The binder, a nanobody, covers a compact patch on its target, a DUF3168 domain-containing protein from Paracoccus. One face of a helix near the start of the target chain supplies small residues that let a partner come close. The loop after it adds a prominent leucine, exposed backbone and a few charges, and a short stretch further along the chain forms the edge.

Target sequence: MAHYRSTFRAAVRGALSADPHFLGVDVLKIWPGSIDDTALPVIGVLTPQEPSQRDSQTSVTRLTLLQVALRRKGGEGIEDQLDEDSHRIEAQVLTALRSPEVAVTLEDTSIVSHSQSRAYVGTLVMSFRVQTWQPEPTLS
Starting nanobody sequence: EVQLVESGGGQVETGGSLRLSCQASGSLSGINTVAWFRQRPGKEREFVATISPEYGYITYGSSVKGRFTISRDNAKSTVYLQMNSLKPEDTAVYYCYARLRRYESWGQGTQVTVSS

Here is the predicted structure of the unmutated complex.
């Protein structure tokens, strides 16, 4: 049985992998610290942070940060392309994760572009808040 | 590198059905995406359907939604395209596409002809 955060990441990776907008994009399971330009474009899905607060003796409110990172090469239109990417990512994440028991909101979109080697390289990071209520884990 | 072999093409009357198969040379579990594209006479390749074999997520092109169904059989390393309610506009060469990490592969194509 997969941990709930693993389920979030898998759902988003699956939705993005099946989106024709991203067919030429490698959906990574691990976001490496350094990505060679020849490996672009790439998308990663991460859950790097999760504030938590106990809401009963047996239940915990989990405020999972889910981040989708995309990095691609392009020309002068790179920021417009990343805007289109961000629209698709938002729609896919909200559709894949929202349910009566899972609240999802987009909290931040970060776009940075600059010259690297012989092209513009753009990095898009979208940060979603995924709120759930989980049973407090036990060892039995 | 993934090798793809399509089969199941042929000739059918309007309203008929066909099932295309795309067999991969290895396990589907390592493949990010399998897709079907088609190329109609005189036109560019167009998207038909995708499946993420590991996760089971599916997307259809608007012109085929409701009529075509993509599915997989992981034991046979095969992805299927069930085509129902076929129209003459569906006449095309159908190509299987797979992506394994950064590597893309295309099949040779299989002809589908829908007669009026």
């Amino acid at each position: 049985m997969a941990h709930y955060r693993s389920t979030f990441r898998a759902a988003v990776r699956g939705a993005l992998s099946a989106d024709p907008h991203f067919l030429g994009v490698d959906v990574l399971k691990i976001w490496p610290g350094s990505i060679d330009d020849t490996a672009l474009p790439v998308i990663g899905v991460l859950t790097p942070q999760e504030p938590s607060q106990r809401d009963s003796q047996t239940s915990v409110t989990r405020l999972t940060l889910l981040q989708v990172a995309l990095r691609r090469k392009g020309g002068e239109g790179i920021e417009d392309q990343l805007d289109e990417d961000s629209h698709r990512i938002e729609a896919q994440v909200l559709t894949a994760l929202r349910s009566p028991e899972v609240a999802v909101t987009l909290e931040d979109t970060s776009i940075v572009s600059h010259s690297q080697s012989r092209a513009y390289v753009g990095t898009l990071v979208m940060s979603f808040r995924v709120q759930t209520w989980q049973p407090e884990p036990t060892l039995s | 590198e993934v090798q793809l072999v399509e089969s199941g093409g042929g000739q059918v009357e309007t309203g008929g059905s066909l099932r295309l198969s795309c067999q991969a040379s290895g396990s589907l579990s390592g493949i990010n995406t399998v897709a079907w594209f088609r190329q109609r006479p005189g036109k560019e390749r167009e998207f038909v359907a995708t499946i993420s074999p590991e996760y089971g997520y599916i997307t259809y092109g608007s012109s085929v939604k409701g009529r075509f169904t993509i599915s997989r059989d992981n034991a046979k390393s095969t992805v299927y395209l069930q085509m129902n309610s076929l129209k003459p506009e569906d006449t095309a060469v159908y190509y299987c596409y797979a992506r394994l990490r950064r590597y893309e592969s295309w099949g040779q194509g299989t002809q589908v002809t829908v007669s009026s």

Numbering runs sequentially along each chain, not by an antibody scheme. The structures are predicted, and every effect described here comes from comparing a model's interface scores, not from a measurement.

In the starting model, the target's L23 is the hub: binder residues T33, A35, F37, F47, T50 and Y97 all pack on it. Y55 and Y57 lie along the target helix around G14, while T50 and T59 hydrogen-bond to the backbone of A18. At the loop, binder E54 forms a salt bridge with K29, and R99 packs on G24, V25 and D26.

## Trial 1: T33->V

T33->V is predicted to weaken binding, so the baseline stays as it was. T33, in CDR1, hydrogen-bonds to the backbone of the target's S17 and packs on L23. Valine is similar in size but has no hydroxyl, so losing that bond may contribute. The variant's placement is too uncertain to compare contacts.

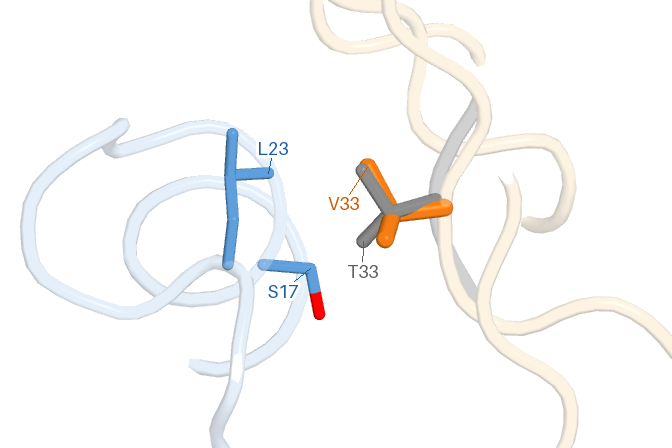
Close-up of T33->V, with the old side chain in gray, the new one in orange and the target's S17 and L23 in blue. In every panel, a dashed line is a polar contact in that particular model; a bond that most other predictions lack is treated as absent in the text.

## Trial 2: A35->G

A35->G is strongly disfavored by the calculation, and the baseline is kept. A35 sits at the end of CDR1, with its methyl group against the target's L23. Glycine has no side chain to fill that space, a plausible reason for the drop, though the model gives no reliable placement to confirm it.

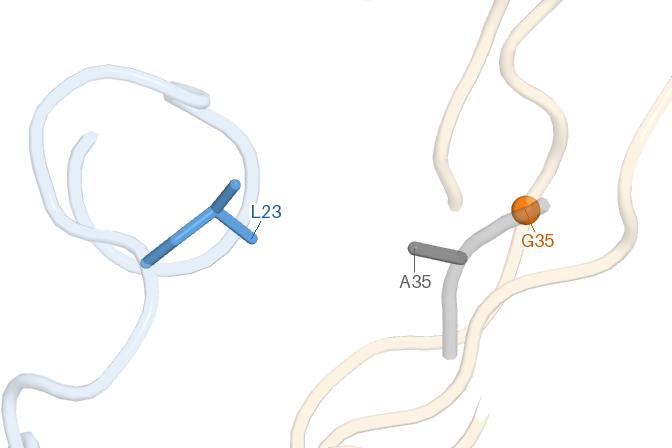
Close-up of A35->G beside the target's L23.

## Trial 3: I58->F/R101->H

I58->F/R101->H is expected to help, and the pair becomes the new baseline. Position 58, in CDR2, only grazes the target's A18, and position 101, in CDR3, only grazes D26. Both remain marginal after the change, so the contacts don't explain the gain or show which mutation matters.

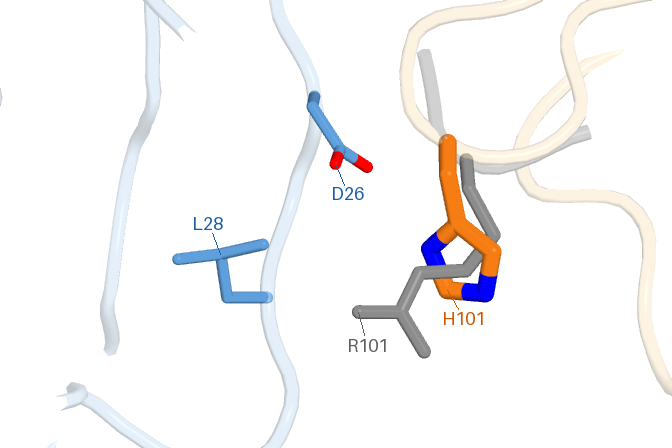
Close-up of R101->H near the target's D26 and L28.

## Trial 4: E54->D

E54->D is disfavored by the calculation, leaving the baseline unchanged. E54, in CDR2, forms a salt bridge with the target's K29. Aspartate carries the same charge on a shorter side chain and now makes only slight contact with that lysine. The lost reach probably costs the ion pair.

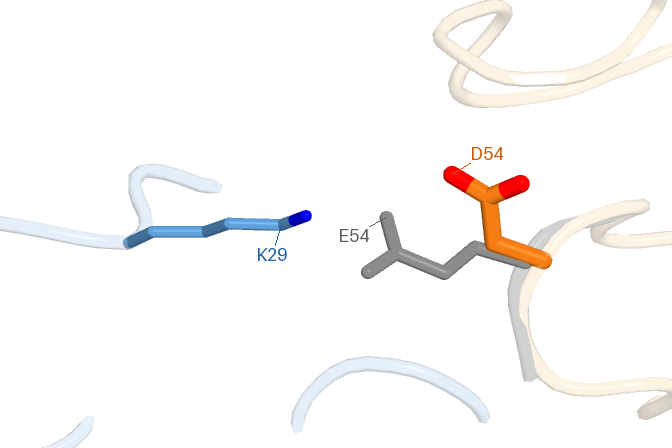
Close-up of E54->D and the target's K29.

## Trial 5: T33->V

T33->V, now made in the trial 3 background, is again expected to hurt, and the baseline stands. This time the pose is clear: V33 still packs on the target's L23 but loses the hydrogen bond to the S17 backbone, as expected without a hydroxyl. N32 also loses its bond to the V27 backbone, while R99 gains one to the L23 backbone.

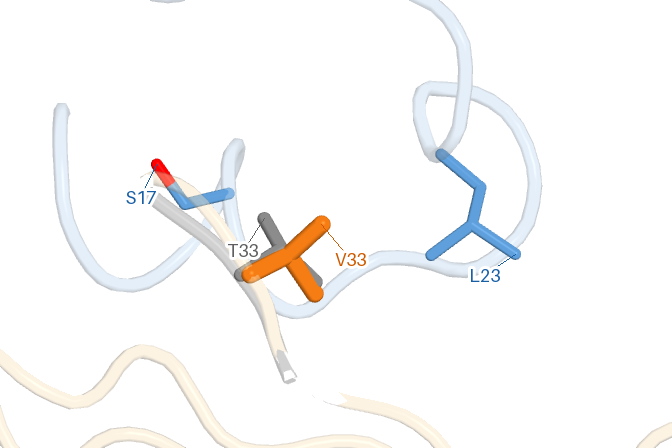
Close-up of T33->V in the later background, with the target's S17 and L23.

## Trial 6: Y57->V

Y57->V is predicted to weaken binding, and the baseline is retained. Y57, in CDR2, lies across the target's A11, G14 and A15. Valine keeps G14 and picks up A18 but leaves A11 and A15. Its smaller surface may be part of the cost, though the exchange of contacts doesn't settle the matter.

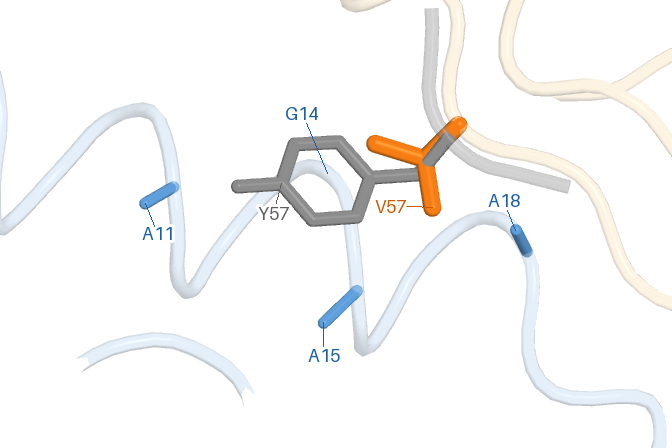
Close-up of Y57->V against the target's A11, G14, A15 and A18.

## Trial 7: Y55->F/T59->I/Y97->R

Y55->F/T59->I/Y97->R is predicted to weaken binding severely, so none of it is carried forward. In the baseline, Y55 packs on the target's A10, R13 and G14, T59 bonds to the A18 backbone, and Y97 bonds to the L23 backbone. All three replacements lack the original hydroxyl, which may matter, but the pose is unreliable and the mutations can't be separated.

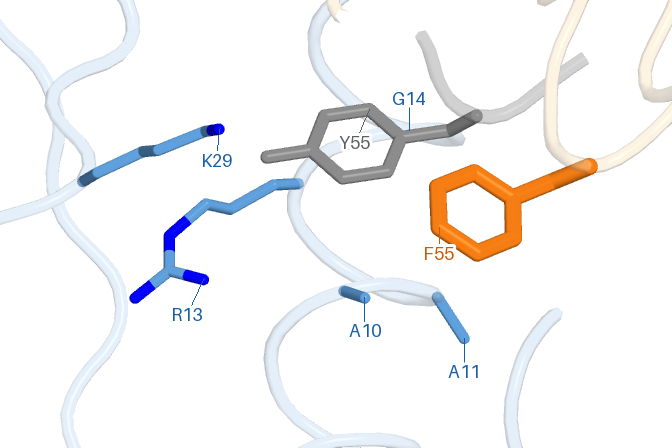
Close-up of Y55->F near the target's A10, A11, R13, G14 and K29.

## Trial 8: T50->V/Y57->A/F58->I

T50->V/Y57->A/F58->I is favored by the calculation and becomes the baseline, returning position 58 to its original isoleucine. V50 keeps its packing on the target's A18 and adds L23, a reasonable match for a nonpolar side chain. A57 retains only G14 of the tyrosine's contacts, and position 58 still hardly meets A18. The gain belongs to the set, not to any one mutation.

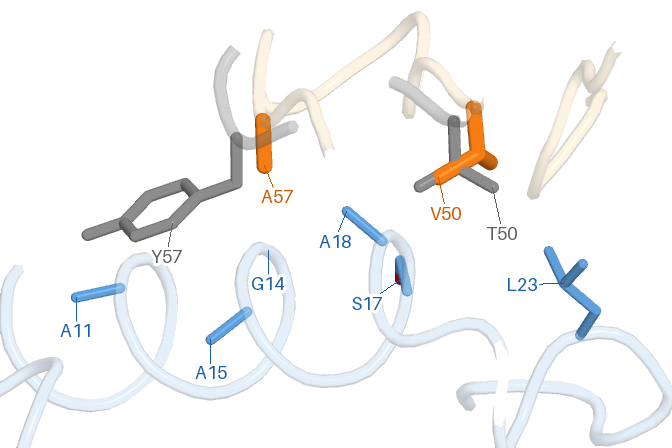
Close-up of Y57->A and T50->V, with target residues including G14, A18 and L23.

## Trial 9: T33->R

T33->R is predicted to strengthen binding, and arginine enters the baseline. T33 had been packing on the target's L23. R33 keeps that contact, adds S17, and hydrogen-bonds to the backbone of S17, F22, L23 and V25. A long side chain with several polar groups suits this exposed backbone, which likely accounts for the gain.

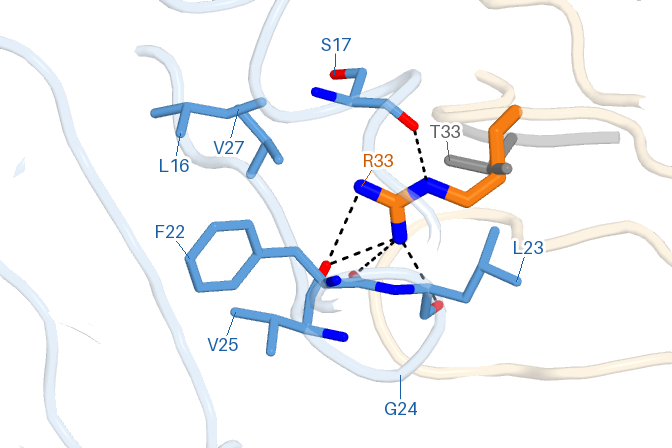
Close-up of T33->R among target residues including S17, F22, L23 and V25.

## Trial 10: R33->V/Y55->F

R33->V/Y55->F is strongly disfavored by the calculation, and the baseline keeps both original residues. V33 holds on to L23 but gives up all of the arginine's backbone bonds. F55 packs on the target's R13, G14 and S17, having left A10. S52 gains a hydrogen bond to S17, while N32 and R99 each lose one to the loop backbone. The lost polar contacts may outweigh the gain, but the two mutations' shares are unknown.

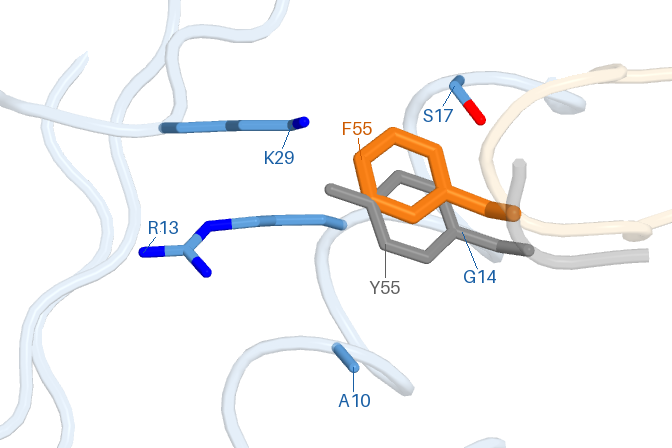
Close-up of Y55->F with the target's A10, R13, G14, S17 and K29.

## Trial 11: R33->V/P53->L/R102->T

R33->V/P53->L/R102->T is expected to help, and all three mutations join the baseline. The contacts don't readily explain why. V33 only brushes S17 and L23, L53 has no steady contact with the target, and T102 keeps A39 but not T38. Elsewhere, S52 now hydrogen-bonds to S17 and packs on it. E54, however, trades its salt bridge with K29 for an unfavorable position near the like-charged D26. No single mutation can be credited.

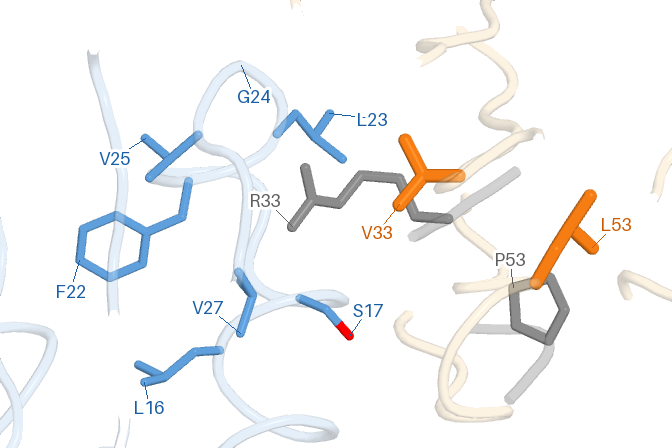
Close-up of R33->V and P53->L, with target residues including S17, L23 and V25.

## Trial 12: V33->M/Y97->L/R99->Y

V33->M/Y97->L/R99->Y is predicted to weaken binding, and the baseline holds. R99, in CDR3, forms a salt bridge with the target's D26 and hydrogen-bonds to the backbone of L23 and V25. Y99 keeps only the packing on L23 and G24. M33 packs on L23, but L97 makes no steady contact. The uncharged tyrosine can't replace the ion pair, a likely part of the loss.

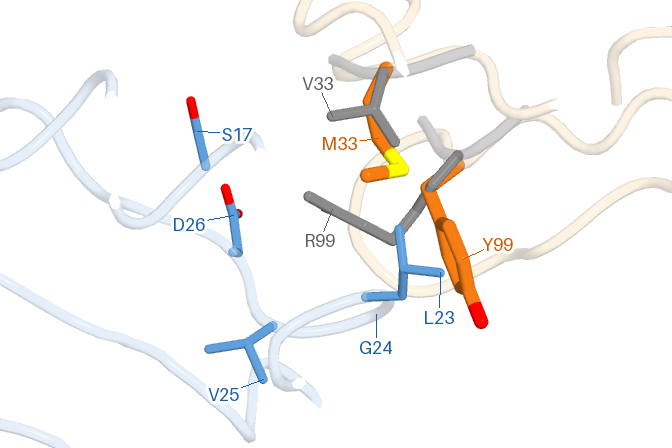
Close-up of R99->Y and V33->M around the target's S17, L23, G24, V25 and D26.

## Trial 13: S52->V

S52->V is expected to hurt, so serine remains in the baseline. S52, in CDR2, hydrogen-bonds to the target's S17 and packs on it. V52 packs on S17 and A18 but can't make that bond, a likely reason for the drop. E54 recovers its salt bridge with K29, yet Y55 loses its bond to the V27 backbone.

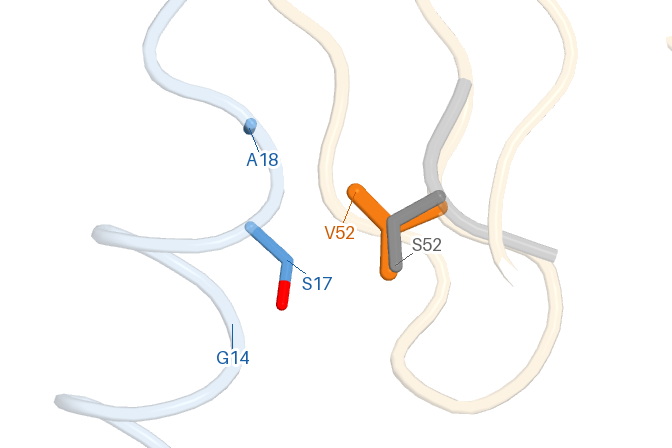
Close-up of S52->V with the target's G14, S17 and A18.

## Trial 14: Y55->E/T59->V

Y55->E/T59->V is predicted to weaken binding sharply, and the baseline is unchanged. Y55 packs on the target's R13, G14, S17, V27 and K29 and bonds to the V27 backbone. E55 gains a salt bridge with R13 but keeps little of that packing, and V59 loses T59's bond to the A18 backbone. The whole pose shifts, so the loss can't be pinned to either mutation.

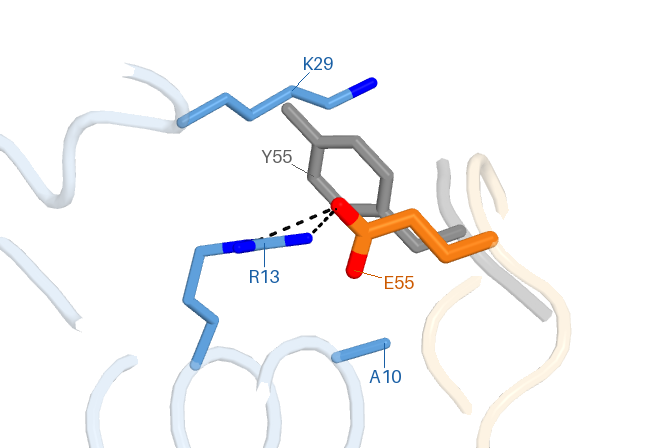
Close-up of Y55->E near the target's A10, R13 and K29, with the old binder laid onto the new pose.

## Trial 15: Y97->W

Y97->W is predicted to be neutral, and the baseline keeps its tyrosine. Y97, in CDR3, lightly touches the target's L23 and G24. W97 packs more firmly on L23, as a larger aromatic can, but that brings no predicted advantage.

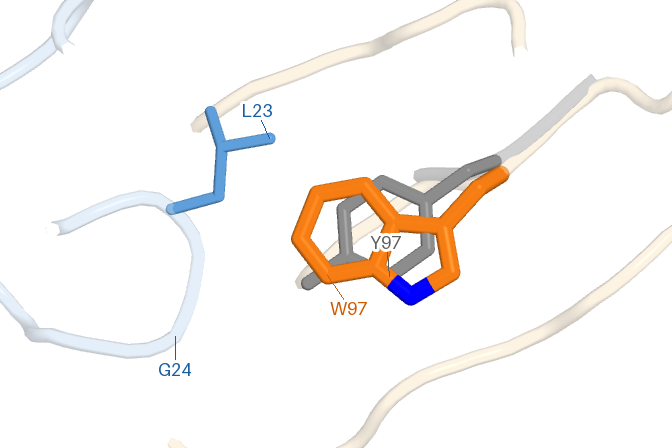
Close-up of Y97->W beside the target's L23 and G24.

## Trial 16: E54->I/I58->R/R99->K

E54->I/I58->R/R99->K is heavily disfavored by the calculation, and the baseline stands. I54 removes the like-charge approach to D26 but only grazes K29, and R58 still hardly meets A18. K99 keeps its packing on G24 while losing the salt bridge and both backbone bonds. Lysine has the same charge but fewer polar groups than arginine, which may contribute to a loss shared by three mutations.

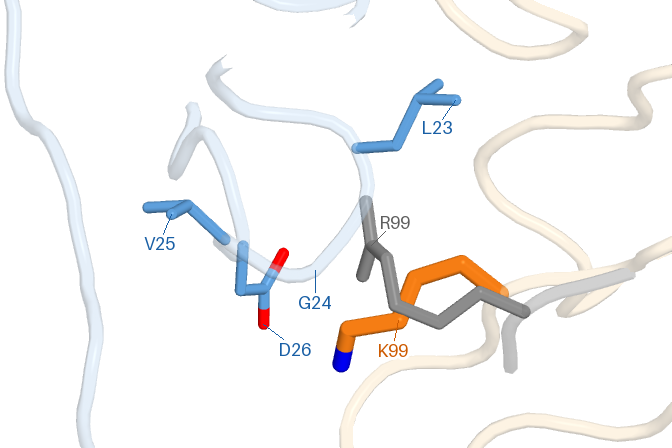
Close-up of R99->K with the target's L23, G24, V25 and D26.

## Trial 17: A57->L

A57->L is expected to hurt, and alanine stays in the baseline. Both side chains pack on the target's G14, so the added bulk gains no new partner there. Nearby, Y55 loses its packing on V27 and its bond to that residue's backbone, even as E54 regains its salt bridge with K29. The larger side chain may disturb its neighbors.

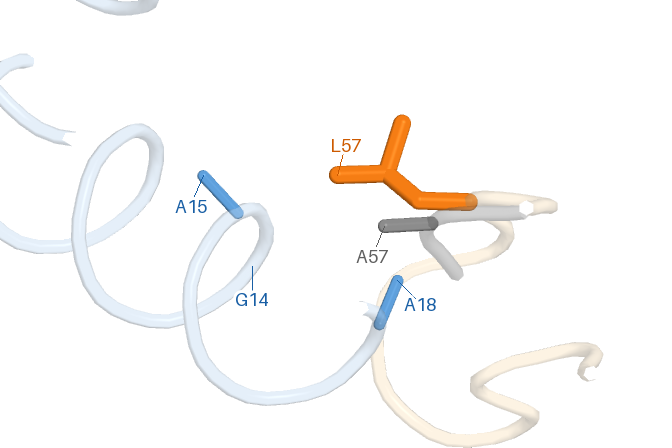
Close-up of A57->L against the target's G14, A15 and A18.

## Trial 18: Y55->L/I58->L/T102->N

Y55->L/I58->L/T102->N is predicted to weaken binding greatly, and the baseline is kept. L55 packs on the target's A10 and A11, abandoning the tyrosine's broad contacts and its bond to the V27 backbone. N102 gains a bond to the T38 backbone, and L58 remains marginal. Leucine's lack of a ring and hydroxyl may matter, but the mutations were not tested apart.

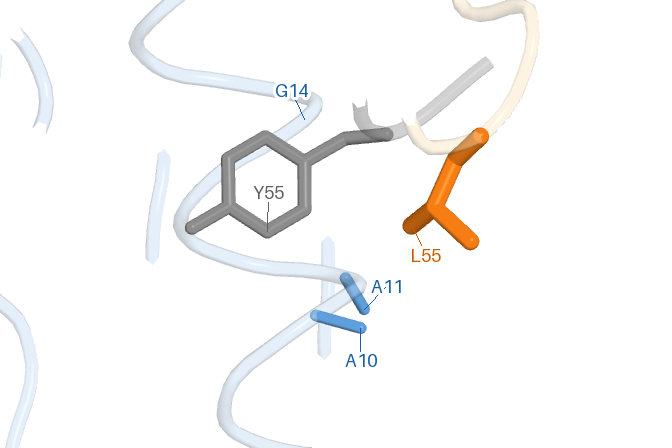
Close-up of Y55->L near the target's A10, A11 and G14, with the old binder laid onto the new pose.

## The overall best and what this target wants

The overall best is the design from trial 11, predicted to bind far more strongly than the start. It carries T33->V, T50->V, P53->L, Y57->A, R101->H and R102->T.

Final nanobody sequence: EVQLVESGGGQVETGGSLRLSCQASGSLSGINVVAWFRQRPGKEREFVAVISLEYGAITYGSSVKGRFTISRDNAKSTVYLQMNSLKPEDTAVYYCYARLHTYESWGQGTQVTVSS

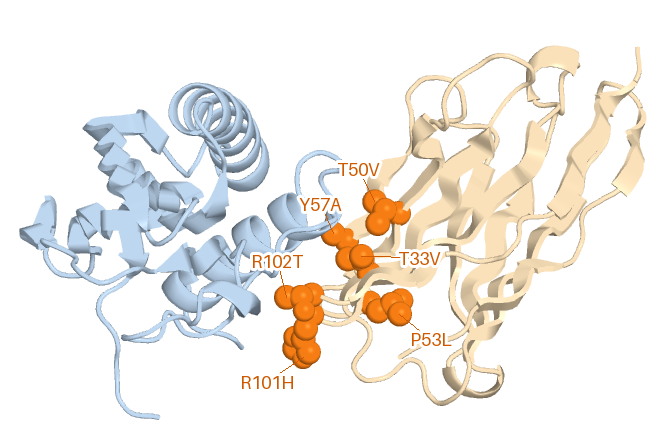
The whole final complex, with the target in pale blue, the binder in pale orange and the side chains that differ from the start as orange spheres.

The predictions favor a binder that packs closely on the target's helix and L23 while keeping polar groups for the loop. A35 should keep its methyl group, since glycine is strongly disfavored. S52 should keep its hydroxyl near S17. At position 57, alanine is favored over leucine; it entered alongside other mutations, so its own benefit over tyrosine is unproven.

Y55 looks central: phenylalanine, glutamate and leucine all appear in strongly disfavored designs, though always with other mutations. R99 likewise seems suited to D26 and the loop backbone, and T59 to the A18 backbone, but their replacements were never tested alone. Glutamate is favored over aspartate at 54, even though its partner shifts between models. Tyrosine and tryptophan are predicted to be equivalent at 97.

Position 33 depends on its surroundings. Valine alone is disfavored in place of threonine and arginine is favored, yet valine sits in the best design. V50 and T102 also arrived in groups, so they are reasonable choices rather than proven ones. The main things to avoid are stripping polar groups that bond to the target, adding bulk at 57, and assuming that one new contact, even a salt bridge, will repay the loss of several others.